# Minibinder variants against the serine/threonine-protein kinase RsbW from Nocardioides

Target sequence: MTDRLLPGLEAVLQSEVPTTLEGVDAVHDLLAAFWEQEPEVPDLCRMRVETAVVEVVANIVEHAFAADQTSGADGQHRRLTIAVGREDASIVVACRDNGLPAAIDLSDVTMPDDDAESGRGLAMAIQVLDELRYEHREGRNFWRLTCTM

Starting binder sequence: MIFEEFYERFKEELENGEDEFYKLALEFFEILMEEMDEEEDLDEEEKELLDKRFKYHFTFFAEIVNRKINQ

In silico complex, binder last:
């Protein structure tokens, strides 16, 4: 059963991938297909979206590496679902993963020197997006990234 | 190679120019280069993830620059 992450948005592409290094490749492929469908999206917006999504997904994969050392007798695979779509003049990317809650404070983002848990990648993602929303509920993480053209 | 040459070629424009694309690219390259300088503290999976991030970001940057040059 596949839940749609962006119901009601236009031109939605969605994919489910393993939460591994190969998932990062799949994100690139998904976004490349989306840009071919939406040739009018400006290059700056594409850059902002690509940068933010890769860094969010890299954060998800990194935390899955840490969790897998102690988990997993139950046969569950860590999964990442990614969707990209358009809402008026905005590009929206949604990610859902079944990892541990992210340690992120979206209300007051500070650039720590080398704090791996807060991550320079997430700080870059916040800096280039118009909005990044995060919620952990029912054992899953939900991410929503927005870049207005 | 292409990314390094392009970065060095446009560094002054990124630092003094007004094109938002290049300003973001300069800031992004500097952050990634700082992470690469600290990579010896990472295990192999973390290094592979950093390398993959580096490759994709720089590849996408080069694609955009090629489009801007060919416009």

Every structure and effect described here comes from computational prediction rather than measurement.

## 1. Binder positions 49 and 60

With phenylalanine in place of Leu49 and histidine in place of Phe60, computed binding goes down sharply from the starting design, which remains the current lead. Both positions lie in the binder's third helix, where Leu49 rests against the target's Leu21, Ala58 and Glu62, and Phe60 against its Arg46, Met47 and Glu50. The variant has no reliable predicted placement, and the two mutations' effects cannot be separated.

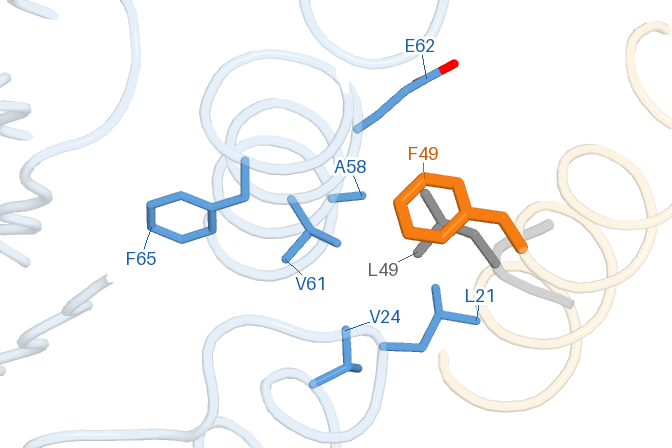
Phenylalanine (new, orange) in place of Leu49 (old, gray), with target residues in blue, including Leu21, Ala58 and Glu62. These views use one predicted model apiece and draw its polar contacts as dashes; the discussion ignores those that don't recur across predictions.

## 2. Binder position 53

Glutamine in place of Arg53 is strongly disfavored by the calculation. This third-helix arginine contacts the target's Ala58 and forms a salt bridge with its Glu55. Glutamine is shorter and neutral, so losing that charge pair may explain why no dependable complex is predicted.

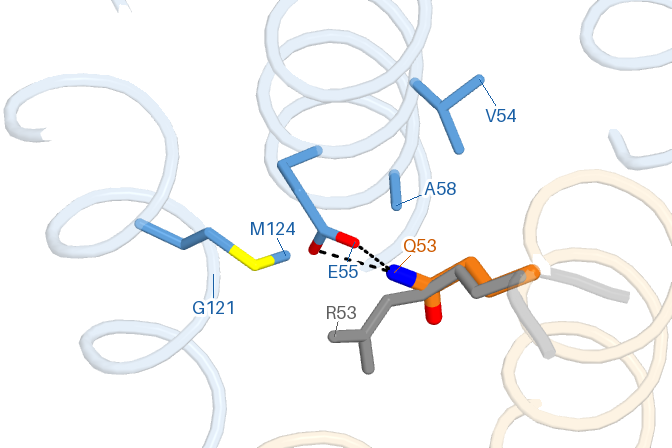
Glutamine in place of Arg53, near the target's Val54, Glu55 and Ala58.

## 3. Binder position 53

Phenylalanine in place of Arg53 sends computed binding far down. The ring offers nonpolar surface but no partner for the target's Glu55 carboxylate, and the binder's position again becomes uncertain. Bulk alone apparently cannot replace arginine.

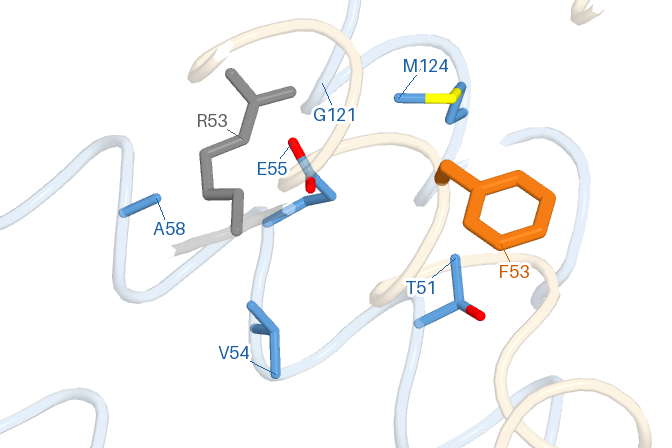
Phenylalanine in place of Arg53, overlaid on the earlier pose beside the target's Glu55 and Ala58.

## 4. Binder positions 13 and 21

Computed binding goes up with leucine in place of both Glu13 and Phe21, and this variant becomes the current lead. Position 13, in the first helix, makes no persistent target contact before or after. In the second helix, Phe21 meets only the target's Met47, whereas leucine also reaches its Asp43 and Leu44. Elsewhere, binder Glu45 gains a hydrogen bond to target Gln69, and binder Tyr56 and Lys68 add contacts. A better fit of the branched side chain is plausible, although neither mutation is tested alone.

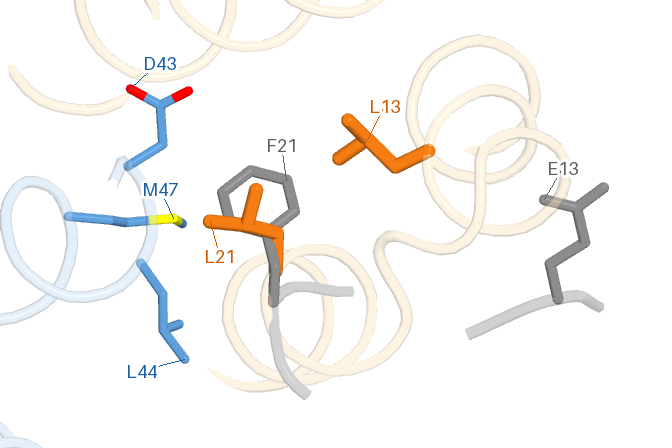
Leucine in place of Phe21 and Glu13, with the target's Asp43, Leu44 and Met47.

## 5. Binder positions 35 and 53

The variant with arginine in place of Glu35 and leucine in place of Arg53 is heavily disfavored by the calculation. In the current lead, Glu35 only grazes the target's Arg120, while Arg53 pairs with its Glu55. No trustworthy arrangement emerges. Losing that pair could suffice, though a new positive charge near Arg120 may contribute.

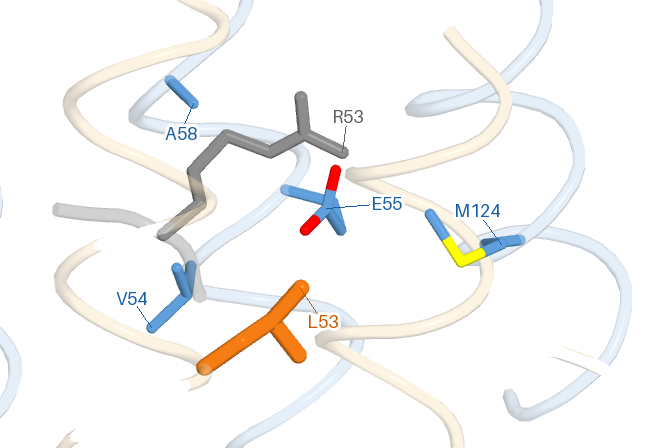
Leucine in place of Arg53, overlaid on the earlier pose near the target's Glu55 and Ala58.

## 6. Binder positions 38 and 53

With aspartate in place of Glu38 and threonine in place of Arg53, computed binding goes down steeply. Both original residues form salt bridges, to the target's Arg120 and Glu55 respectively. Aspartate has less reach and threonine has no charge, so either could contribute to the unresolved placement.

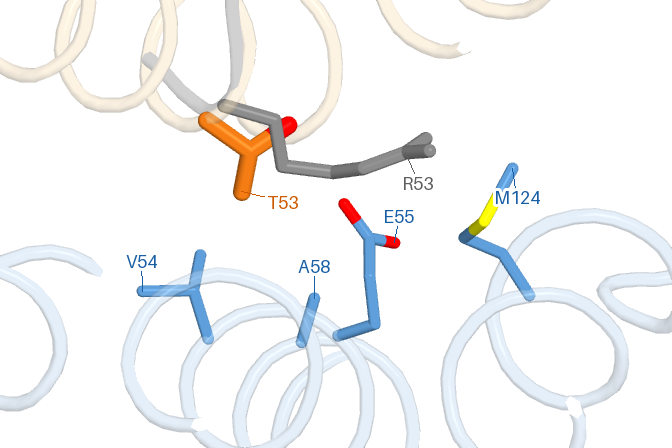
Threonine in place of Arg53, with the target's Val54, Glu55 and Ala58.

## 7. Binder position 67

Valine in place of Arg67 is disfavored by the calculation. Near the end of the third helix, arginine forms a salt bridge with the target's Asp43 despite lying close to its positive Arg46. Valine makes no lasting target contact, suggesting that the attraction outweighs the repulsion.

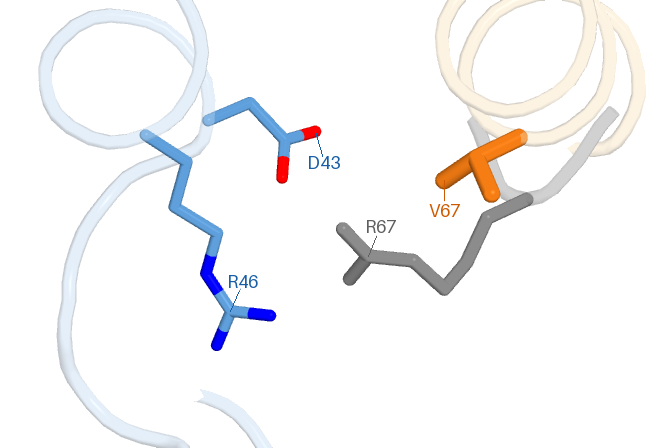
Valine in place of Arg67, with the target's Asp43 and Arg46.

## 8. Binder positions 34 and 49

Computed binding is essentially unchanged by asparagine in place of Glu34 and isoleucine in place of Leu49, and the current lead is retained. Position 34 only brushes the target's Arg120 in either form. Isoleucine keeps the target's Leu21 and Glu62 while trading Ala58 for Phe65, consistent with a site that accepts a similarly sized hydrophobic residue.

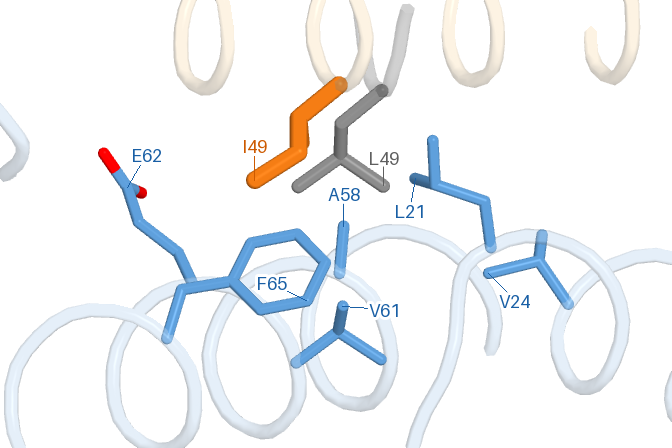
Isoleucine in place of Leu49, among the target's Leu21, Ala58, Glu62 and Phe65.

## 9. Binder positions 43 and 49

With glutamate in place of Asp43 and threonine in place of Leu49, computed binding goes down. The binder's Asp43, in a loop, loses its marginal contact with target Gln69. Threonine retains the target's Leu21 and Ala58 but no longer reaches Glu62. A smaller, more polar residue may fill this site less well, although the loop mutation could also matter.

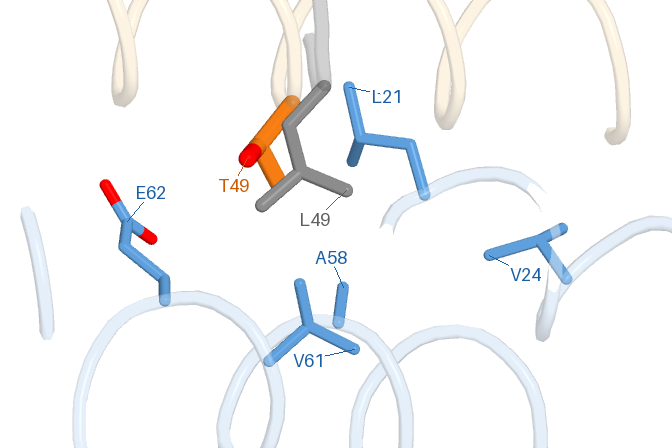
Threonine in place of Leu49, near the target's Leu21, Ala58 and Glu62.

## 10. Binder position 52

The calculation disfavors tyrosine in place of Lys52. This third-helix lysine lies against the target's Leu21 and Val24 and forms a salt bridge with Asp25. Tyrosine covers more of the target, adding Val54, Val57, Ala58 and a hydrogen bond to His28. However, the Asp25 bridge disappears, as does the one between binder Glu38 and target Arg120. The extra packing apparently fails to compensate.

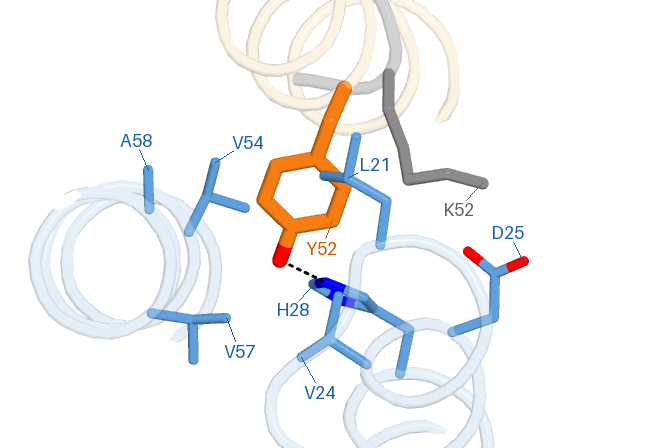
Tyrosine in place of Lys52, with the target's Asp25, His28 and Val54.

## 11. Binder position 20

Serine in place of Glu20 brings computed binding down. This second-helix glutamate packs against the target's Leu44, which serine scarcely reaches. Its value may therefore lie in the length of its carbon chain more than in its charge.

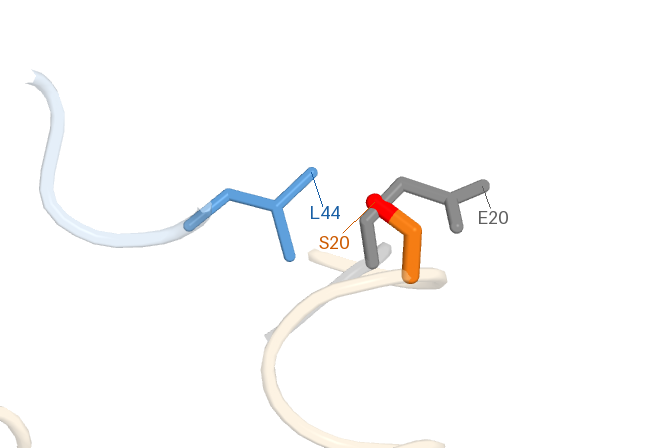
Serine in place of Glu20, beside the target's Leu44.

## 12. Binder position 64

Computed binding goes down with lysine in place of Ile64. From the third helix, isoleucine contacts the target's Asp43 and Met47. Lysine gains a salt bridge to Asp43 but gives up Met47 and brings positive charge near the target's Arg46, costs that probably exceed the gain.

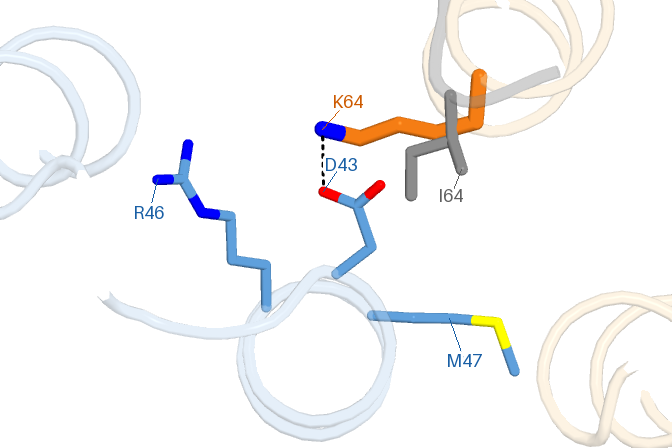
Lysine in place of Ile64, with the target's Asp43, Arg46 and Met47.

## 13. Binder position 28

Leucine in place of Phe28 is favored by the calculation and joins the current lead. In the second helix, phenylalanine contacts the target's Thr51 and Met124, while leucine keeps only Thr51. Binder Asp43 and His57 gain hydrogen bonds to target Gln69 and Glu50, respectively, as binder Glu45 and Tyr56 lose theirs to the same partners. The smaller residue may let the helices settle differently, but the contacts do not clearly explain the improvement.

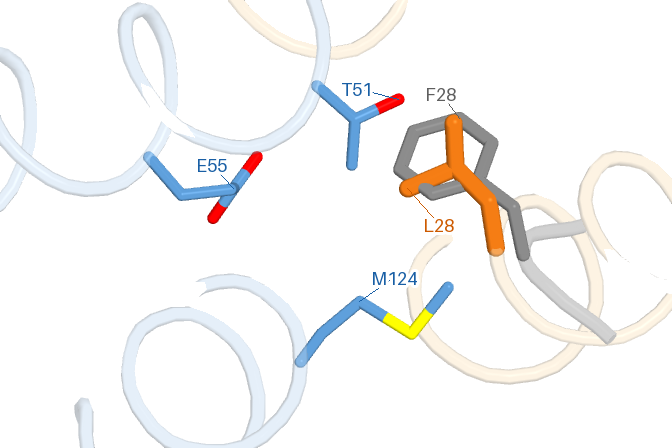
Leucine in place of Phe28, near the target's Thr51, Glu55 and Met124.

## 14. Binder position 53

With histidine in place of Arg53, computed binding goes down sharply. Short and mostly neutral, histidine is unlikely to sustain the salt bridge to the target's Glu55. As with the earlier replacements here, the binder cannot be placed with confidence.

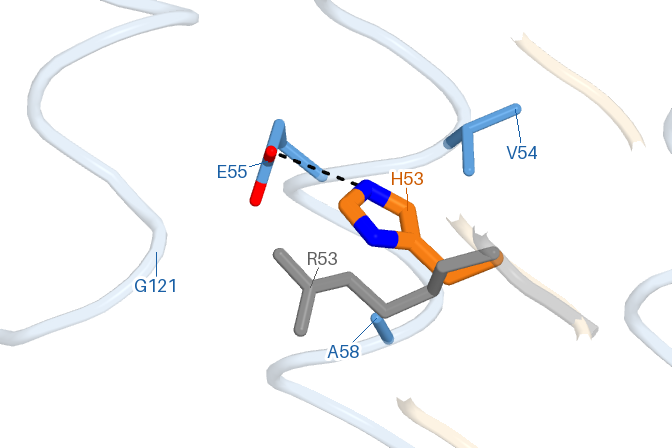
Histidine in place of Arg53, with the target's Val54, Glu55 and Ala58.

## 15. Binder position 35

Lysine in place of Glu35 is disfavored by the calculation. This second-helix glutamate lightly touches the target's Arg120 and Gly121, whereas lysine hydrogen-bonds to the backbone of its Ala116. Reversing the charge near Arg120 may cost more than that bond provides.

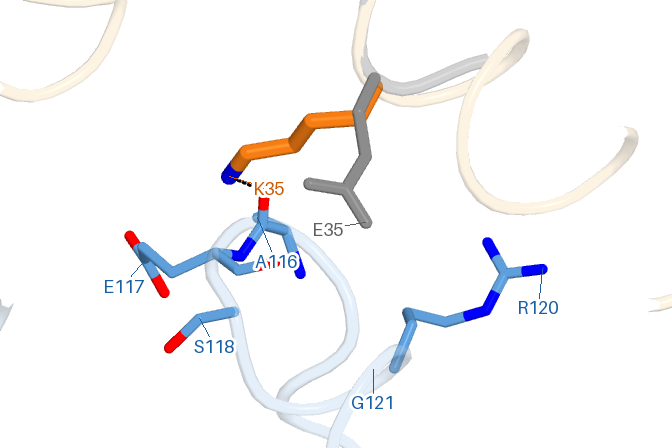
Lysine in place of Glu35, near the target's Ala116, Arg120 and Gly121.

## 16. Binder position 60

Arginine in place of Phe60 makes computed binding go up, and the variant becomes the current lead. Phenylalanine lies against the target's Arg46, Met47 and Glu50. Arginine keeps the latter two contacts and adds a salt bridge to Glu50, which loses its hydrogen bond from binder His57. A long side chain with a positive tip seems well matched to this partly nonpolar, partly acidic patch.

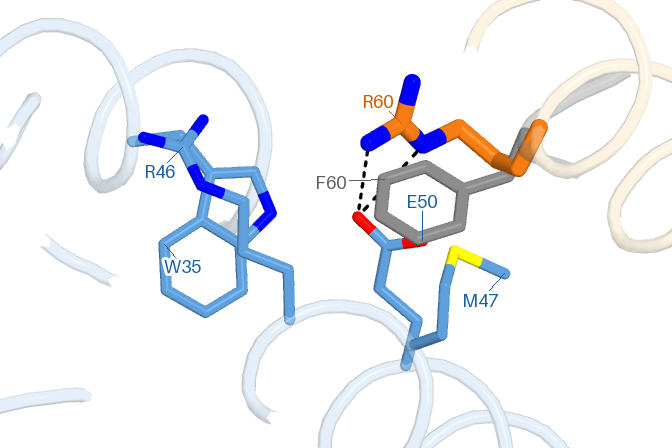
Arginine in place of Phe60, with the target's Arg46, Met47 and Glu50.

## Final design and target preferences

The best design carries leucine in place of Glu13, Phe21 and Phe28, and arginine in place of Phe60. Its computed binding is far above that of the starting design, and its interface is confidently predicted.

Final binder sequence: MIFEEFYERFKELLENGEDELYKLALELFEILMEEMDEEEDLDEEEKELLDKRFKYHFTRFAEIVNRKINQ

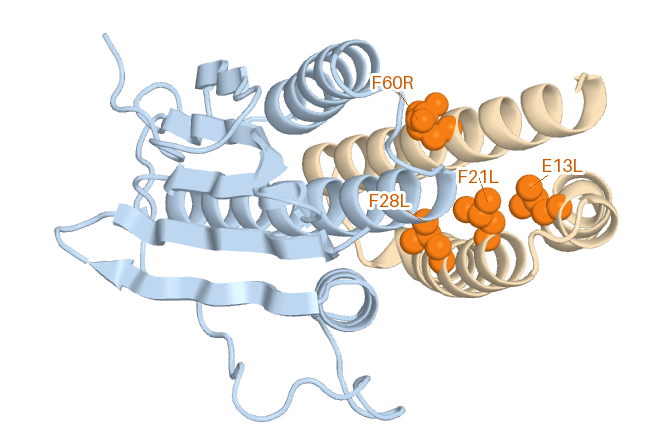
The final complex, with the target pale blue, the binder pale orange and the mutated side chains as orange spheres.

The predictions favor positive side chains on the binder's third helix facing the target's acidic residues: Lys52 to Asp25, Arg53 to Glu55, Arg60 to Glu50, and Arg67 to Asp43. Arg53 appears the most sensitive, since every variant lacking it is strongly disfavored. Near the target's Arg120, the modelled preference is acidic, with binder Glu34 and Glu38 forming salt bridges in the final complex and glutamate preferred to lysine at position 35.

For packing, the predictions favor medium-sized aliphatic residues. Binder Leu21 and Ile64 meet the target's Met47, and binder Leu28 meets its Thr51 and, in the final complex, Met124 again. Leucine, or probably isoleucine, suits position 49 against the target's Leu21, and position 20 benefits from enough length to reach its Leu44.

The calculations argue against shortening the side chain at position 20, trading a salt bridge for bulk at position 52, or trading hydrophobic packing for charge at position 64. An added contact is not favored in itself, and its value appears to depend on what it displaces.